Researcher: The target is a DUF1902 domain-containing protein from Rodentibacter myodis, possibly just one domain of it. Its sequence is: MSVKNRLDRINPPYLVEVMYDVEDNVPSWIGTCDKLRLVTEGRTYEELQERVWEIAPEMHELQGYGKESDNIRISFIQTESHTEHQRLEM

The starting design is an 87-residue minibinder: MKSFRELMREQLELFKRNPEEAERVAEEKLKEAKGSVSDFVLVKMVPISEEGGRPRYSIELYVRRKSGPRLYASLEGSLEELEKKLQ

Predicted starting complex, target first:
């Protein structure tokens, strides 16, 4: 059993679904975590990750799952269709 | 800038005293947002259901975007549960 599999069993990560979006020729990265009831964004993927890490601990406590100081884990997941993938390669 | 907890607590307390004023303040904050994503927050109390005869709400935190308000965070609960969470 891998270390990751054991961590997922005892301390499962929050899943943040990541989507790349272009609105009015302005690209943005959007992250959504349903369990935390959290949506945020950044101009780059790295900026999005920083925004999620700024907000998620607070929401973790506000939602009643623990303390803001808890060592929460976050997995960032991007899902795309075949059509979306083809556009990104262009 | 105030935390999401502080913003939600302020709106919850206003809603408890005067729900109509709470809605008006939220709409004014929306109008005051001038394209800044990080600085604008519209906080709204949304009734969602009743469980065991007690009303439940979703307190929703939005930012203004060109495509319209975007939900950034929410909490669910009765007024008592929300008050406890936002202490």
């Amino acid at each position: 059993m891998s270390v990751k599999n054991r961590l997922d069993r005892i301390n499962p990560p929050y899943l943040v679904e990541v989507m790349y979006d272009v609105e009015d020729n302005v690209p943005s990265w959007i992250g959504t975590c349903d369990k935390l009831r959290l949506v945020t964004e950044g101009r780059t993927y790295e900026e999005l990750q920083e925004r999620v890490w700024e907000i998620a601990p607070e929401m973790h406590e506000l939602q009643g799952y623990g303390k803001e100081s808890d060592n929460i884990r976050i997995s960032f997941i991007q899902t795309e269709s075949h059509t979306e993938h083809q556009r990104l390669e262009m | 800038m105030k935390s999401f907890r502080e913003l939600m607590r302020e709106q919850l307390e206003l809603f408890k005293r005067n729900p109509e004023e709470a809605e008006r303040v939220a709409e004014e904050k929306l109008k005051e947002a001038k394209g800044s994503v990080s600085d604008f927050v519209l906080v709204k109390m949304v009734p969602i259901s009743e469980e065991g005869g007690r009303p439940r709400y979703s307190i929703e935190l939005y930012v203004r975007r060109k495509s319209g308000p975007r939900l950034y965070a929410s909490l669910e609960g009765s007024l008592e549960e929300l008050e406890k969470k936002l202490q």

What does the target's site look like?

Modeller: It combines a strand, Arg37 to Glu41, with helical residues including Arg51, Ile55, Glu58, Met59, Glu61, Leu62 and Gln63. All structures and binding outcomes here are predictions, with no measurements behind them.

Researcher: The first swap is Arg70→Leu, in the binder's third strand. What happens?

Modeller: The starting binder has no reliable placement, so Arg70's contacts are unknown. Predicted affinity rises, and this becomes the current lead. Leu70 has backbone hydrogen bonds with target Thr40 and Glu41. Its side chain cannot make such bonds, so it may help indirectly, by letting the strand settle.

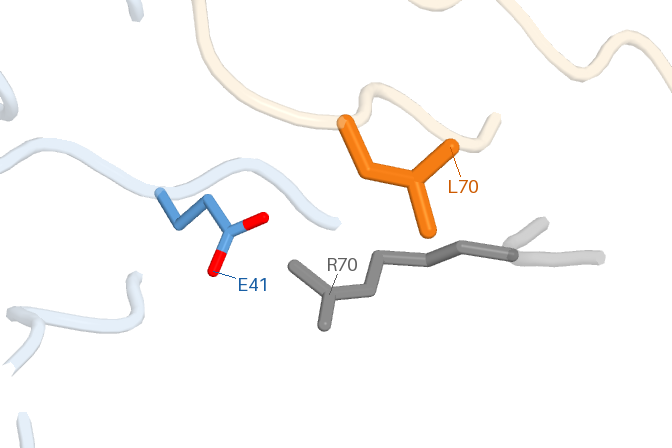
Arg70→Leu near target Glu41, with the old binder overlaid on the new pose, the old side chain gray, the new one orange and target residues blue. Dashes in these pictures mark polar contacts in a single prediction; only those that persist from model to model count as bonds in the text.

Researcher: Binder Glu76, further along that strand, forms a salt bridge with target Arg37. What about Glu76→Lys?

Modeller: It is predicted to impair binding. The binder no longer has a dependable pose, plausibly because lysine puts a positive charge beside the positive arginine.

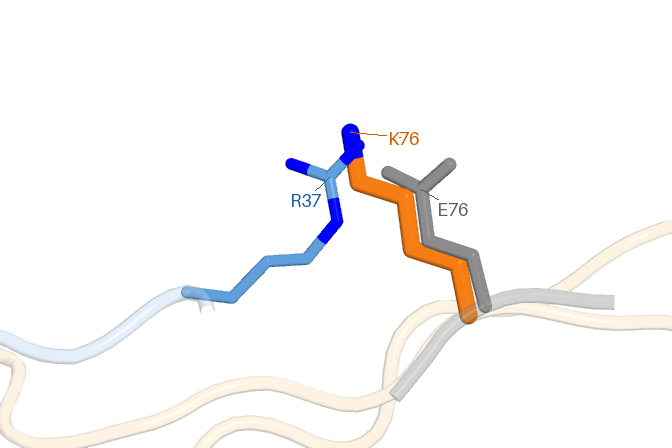
Glu76→Lys beside target Arg37.

Researcher: And Ser3→Gly? That binder loop serine only grazes target Glu58.

Modeller: A large predicted loss, with no reliable placement. So faint a contact does not explain it, though glycine might loosen the backbone leading into the first helix.

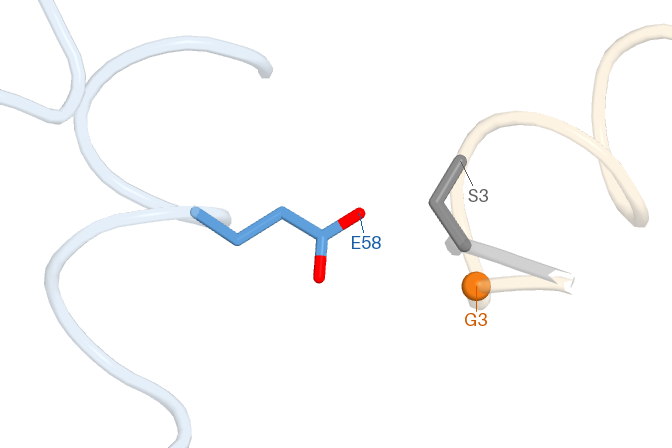
Ser3→Gly near target Glu58, with the variant overlaid on the earlier design's pose.

Researcher: Next is Met8→Arg/Pro69→Trp/Leu71→Val/Ala73→Leu. What do the old residues touch?

Modeller: Met8, in the binder's first helix, has no steady partner. Loop residue Pro69 rests against target Glu41 and Arg51, while third-strand Leu71 and Ala73 meet target Ile55 and Met59 respectively. Predicted affinity falls sharply, and the pose becomes uncertain. Tryptophan or leucine may crowd the interface, but no single swap can be blamed.

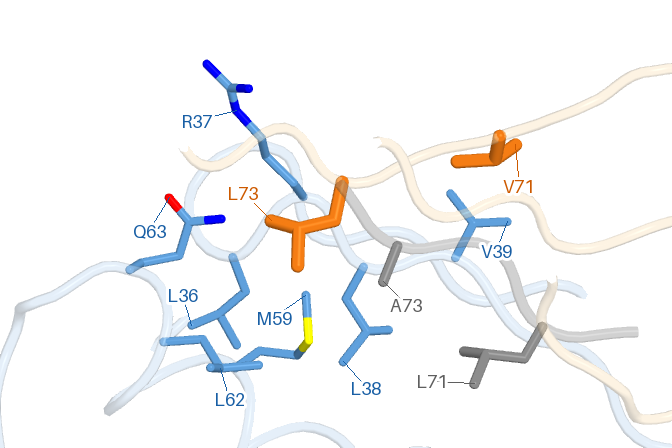
Ala73→Leu and Leu71→Val with target Leu36 to Val39, Met59, Leu62 and Gln63.

Researcher: What about Leu71→Ile alone, at the position facing target Ile55?

Modeller: It is computed to be strongly favorable and becomes the current lead, keeping Leu70. Ile71 touches the same target residue, so the contacts do not explain the difference. Isoleucine branches next to the backbone and tends to favor strands, so it may steady this one or fit more closely.

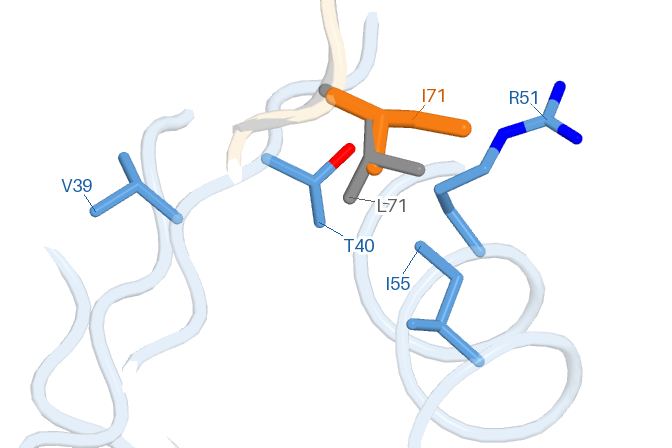
Leu71→Ile among target Val39, Thr40, Arg51 and Ile55.

Researcher: In the binder's first helix, Arg5 has a backbone hydrogen bond with target Glu58, a salt bridge with Glu61 and contact with Leu62. How does Arg5→Glu fare?

Modeller: It is predicted to be deleterious. The hydrogen bond and the Leu62 contact survive, but the salt bridge goes. An acid probably suits this acidic stretch of the target poorly.

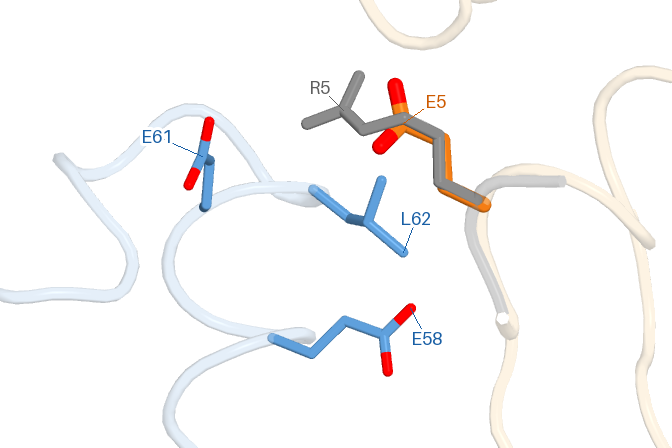
Arg5→Glu with target Glu58, Glu61 and Leu62.

Researcher: Tyr72, in the binder's third strand, pairs backbone to backbone with target Val39 and also lies against it. What does Tyr72→Val do?

Modeller: Predicted affinity falls. The backbone bond stays while the packing disappears, suggesting that valine is too short to replace the ring, however well it suits a strand.

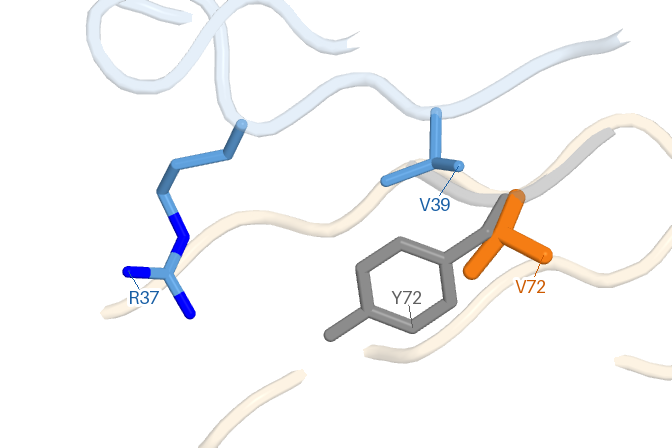
Tyr72→Val near target Arg37 and Val39.

Researcher: How about Gly52→Val/Leu70→Arg/Tyr72→Leu/Ser74→Gly?

Modeller: Binder loop residue Gly52 has no steady contact, Leu70 bonds with target Thr40 and Glu41, and Tyr72 pairs with target Val39. Third-strand Ser74 pairs with target Arg37's backbone and makes further hydrogen bonds with Arg37 and Gln63. The design is computed to be strongly unfavorable.

Val52 stays clear of the target, Arg70 contacts Glu41 but loses Thr40, Leu72 keeps only its backbone bond, and Gly74 loses the side-chain bond to Arg37. Binder Ser58 gains a hydrogen bond to Arg37, apparently too little to compensate. The individual effects cannot be separated.

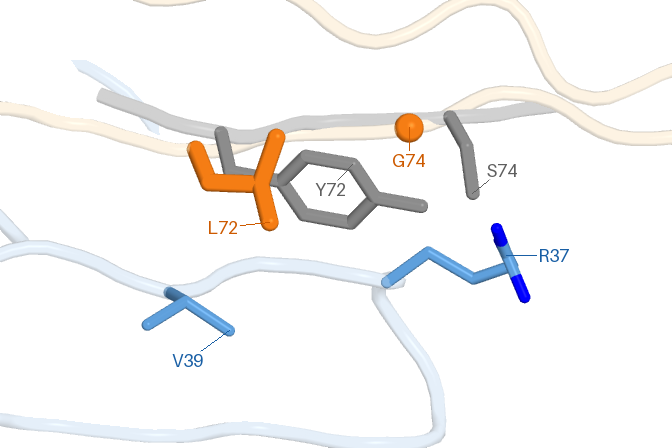
Ser74→Gly and Tyr72→Leu opposite target Arg37 and Val39.

Researcher: And Arg5→Asn/Ser74→Tyr/Leu75→Asn/Lys85→Leu?

Modeller: Binder Arg5 engages target Glu58, Glu61 and Leu62, and Ser74 bonds with target Arg37 and Gln63. Third-strand Leu75 nestles against target Leu62 and Gln63, which Lys85 in the binder's third helix merely brushes. This is a large predicted loss, leaving no trustworthy pose. Removing a charge, enlarging the serine and making a nonpolar contact polar could each contribute.

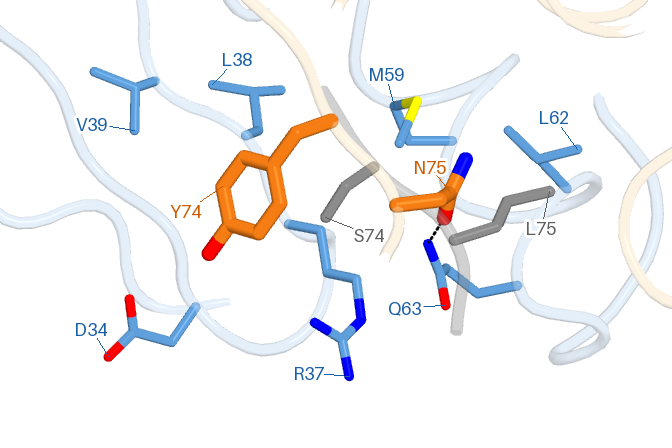
Ser74→Tyr and Leu75→Asn with target residues including Arg37, Met59, Leu62 and Gln63.

Researcher: What if only that leucine against target Leu62 and Gln63 changes, with Leu75→Trp?

Modeller: Predicted affinity falls steeply, and the binder cannot be placed with confidence. Tryptophan is also hydrophobic, so its much larger ring system is the likely problem.

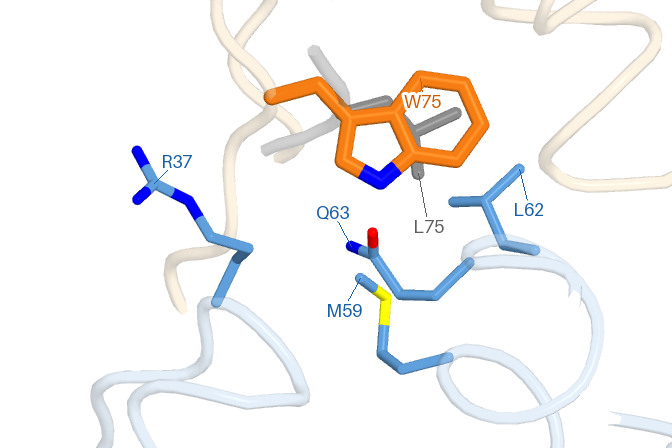
Leu75→Trp among target Arg37, Met59, Leu62 and Gln63.

Researcher: Back at the binder tyrosine lying on target Val39, what does Tyr72→Leu do by itself?

Modeller: It is predicted to impair binding. Here leucine keeps both the backbone bond and the packing, so no lost contact accounts for it. The broad, flat tyrosine may simply cover that surface better.

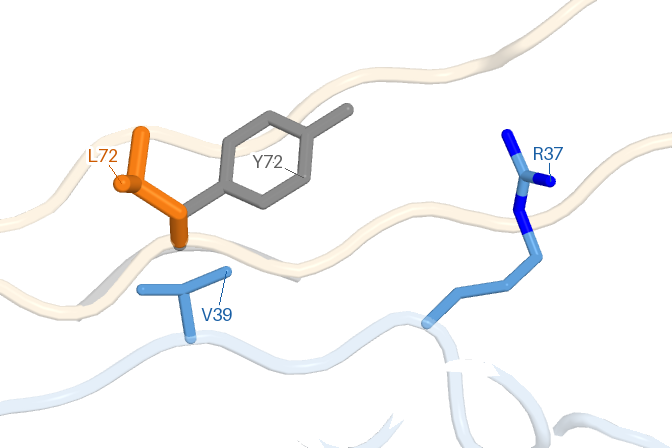
Tyr72→Leu near target Arg37 and Val39.

Researcher: Binder Leu70 has those backbone bonds with target Thr40 and Glu41. What about Leu70→Met?

Modeller: It is predicted to be neutral, and the current lead keeps leucine. Methionine preserves both bonds, which suggests that leucine's exact shape is not needed.

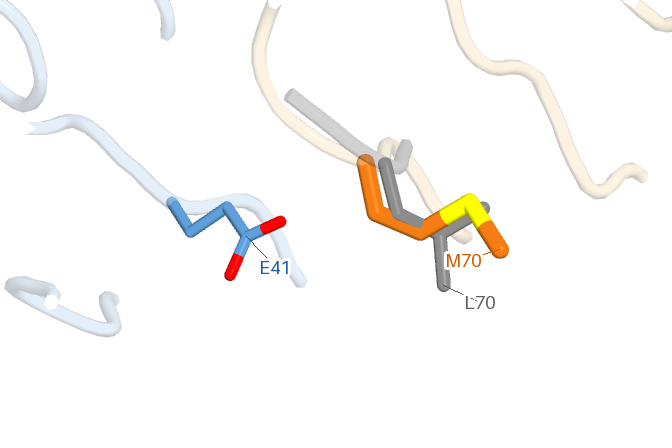
Leu70→Met beside target Glu41.

Researcher: And Glu76→Asn, at the salt bridge with target Arg37?

Modeller: Predicted affinity is about unchanged, so glutamate stays. Asparagine still lies against Arg37 and hydrogen-bonds to it. A negative charge thus seems dispensable here, and lysine's trouble is more likely repulsion than the missing bridge.

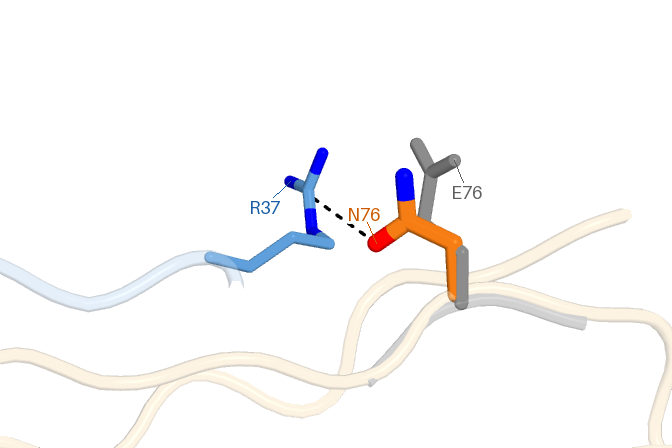
Glu76→Asn beside target Arg37.

Researcher: What comes of Ser58→Asn/Pro69→Glu/Ala73→Gly/Glu76→Gln?

Modeller: Ser58, in the binder's second strand, skims target Arg37, the partner of binder Glu76. Pro69 meets target Glu41 and Arg51, and Ala73 meets target Met59. The combination is predicted to be neutral and is not carried forward.

Glu69 keeps proline's contacts and adds salt bridges with target Arg43 and Arg51, though it nears the like-charged target Glu47. Binder Leu70 gains backbone pairing with Glu41. Asn58, Gly73 and Gln76 make only glancing contacts. Gains and losses may cancel.

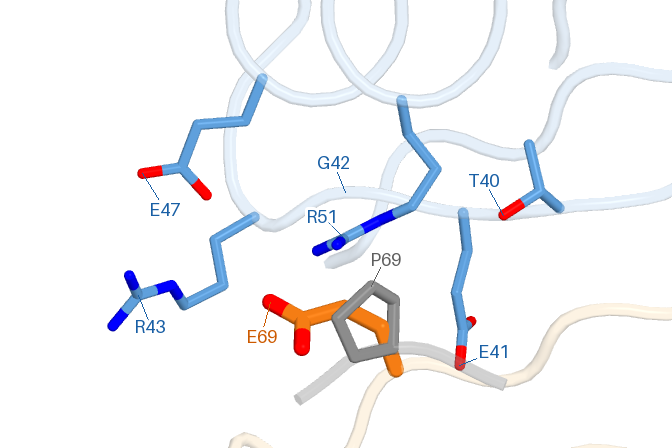
Pro69→Glu with target residues including Glu41, Arg43, Glu47 and Arg51.

Researcher: How does Tyr72→Ser do, replacing the ring over target Val39?

Modeller: It is computed to be unfavorable. Serine retains the backbone bond but not the packing, so a hydroxyl on a short side chain appears to be no substitute for tyrosine.

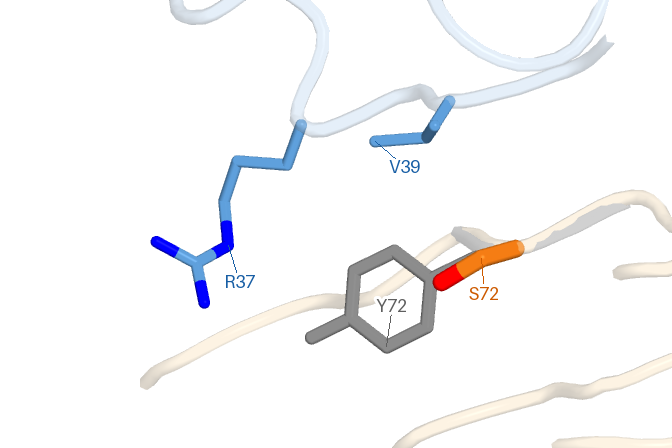
Tyr72→Ser near target Arg37 and Val39.

Researcher: Next is Lys34→Glu/Ser58→Asp/Leu70→Tyr/Glu76→His.

Modeller: Lys34, in the binder's second helix, has no steady target contact. Binder Ser58 skims target Arg37, Glu76 bridges to it, and Leu70 bonds with target Thr40 and Glu41. The design is predicted to improve binding, and all four swaps join Ile71 in the current lead.

Asp58 now makes the salt bridge with Arg37, which His76 only brushes. Tyr70 keeps the earlier bonds and adds backbone pairing and packing with Glu41, while Glu34 has no steady partner. The relocated bridge and the new ring are both plausible contributors, but neither is isolated.

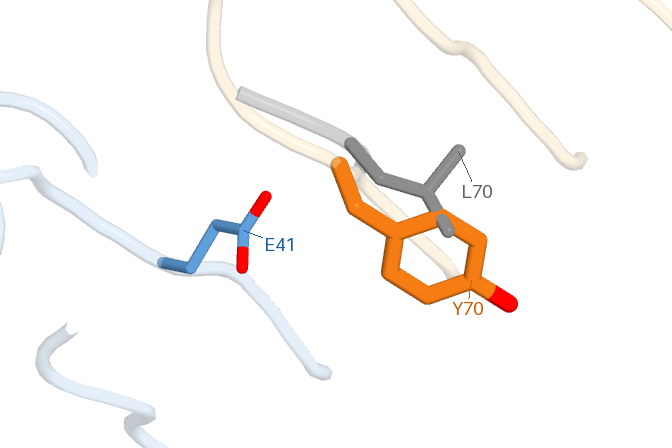
Leu70→Tyr beside target Glu41.

Researcher: Binder Tyr72 still pairs with and covers target Val39. What does Tyr72→Val do in this setting?

Modeller: Again a predicted loss. Only the backbone bond remains, so the neighboring Tyr70 does not seem to make this ring redundant.

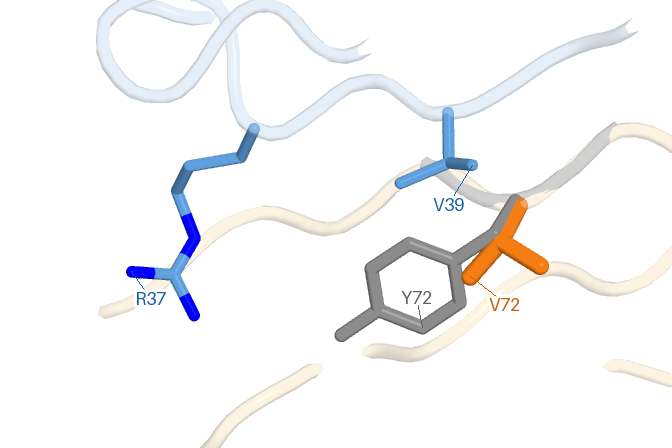
Tyr72→Val with target Arg37 and Val39.

Researcher: And Phe4→Tyr/Tyr70→His/Tyr72→Phe/Leu75→Val?

Modeller: Phe4, in the binder's first helix, sits against target Ile55, Glu58 and Met59, with a backbone hydrogen bond to Glu58. Tyr70 engages target Thr40 and Glu41, Tyr72 target Val39, and Leu75 target Leu62 and Gln63. The set is predicted to be strongly deleterious.

Tyr4 loses Met59, His70 loses the added pairing and packing with Glu41, and Val75 makes only faint contacts. Phe72 keeps tyrosine's contacts. Looser packing in several places is a likely cause, though the shares are unknown.

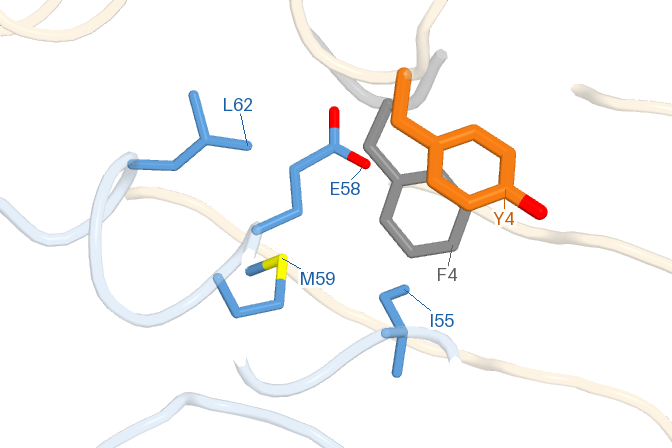
Phe4→Tyr among target Ile55, Glu58, Met59 and Leu62.

Researcher: Binder Ser74 hydrogen-bonds with target Arg37 and Gln63. What about Ser74→Leu?

Modeller: Predicted affinity falls a long way. Leucine keeps the backbone bonds and leans on Arg37, but the side-chain hydrogen bond is gone, as is binder Asp58's salt bridge. The serine may hold the arginine where the aspartate can reach it.

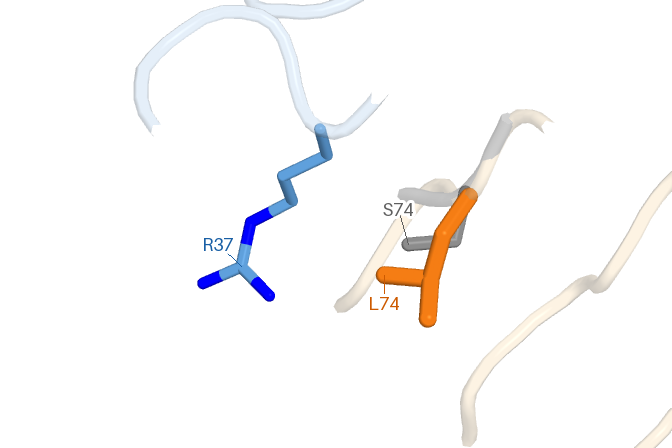
Ser74→Leu beside target Arg37.

Researcher: Which design comes out best overall?

Modeller: The one carrying Lys34→Glu/Ser58→Asp/Arg70→Tyr/Leu71→Ile/Glu76→His, a large predicted gain over the start, with a confidently modelled interface. Its sequence is: MKSFRELMREQLELFKRNPEEAERVAEEKLKEAEGSVSDFVLVKMVPISEEGGRPRYDIELYVRRKSGPYIYASLHGSLEELEKKLQ

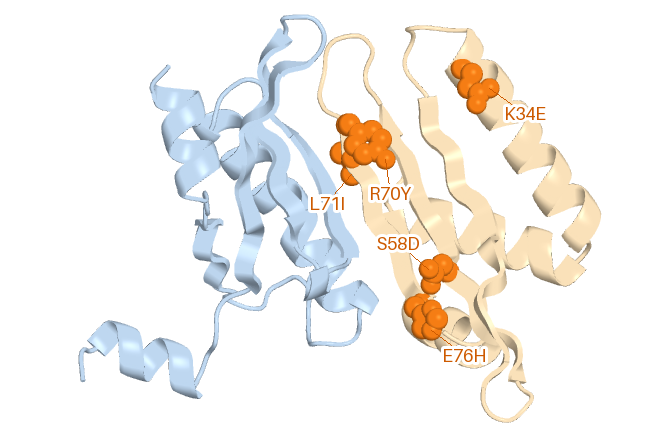
The whole final complex, with the target pale blue, the binder pale orange and side chains that differ from the start as orange spheres.

Researcher: So what does this target want from a binder?

Modeller: The predictions favor a binder strand paired with the target's backbone at Arg37, Val39 and Glu41, with well-fitted side chains along it. Isoleucine at binder position 71, against target Ile55, is the clearest single gain. Tyrosine at 72, over target Val39, outperforms valine, leucine and serine. At 70, leucine is preferred to arginine, methionine does as well, and tyrosine appears in the best combination. The best design also keeps Pro69 by target Glu41 and Arg51, a small Ala73 on target Met59, and a medium-sized nonpolar Leu75 against target Leu62 and Gln63.

Around target Arg37, the predictions favor a small hydrogen-bonding serine at binder position 74 and an acidic or polar partner at 58 or 76. On the binder's first helix, Phe4 covers target Ile55 and Met59, and a positive Arg5 is favored beside target Glu61.

They argue against lysine at binder position 76, glutamate at 5, glycine at 3, and extra bulk at 74 or 75. Backbone pairing survives in several designs with lower predicted affinity, so the size, shape and charge of the side chains still have to match.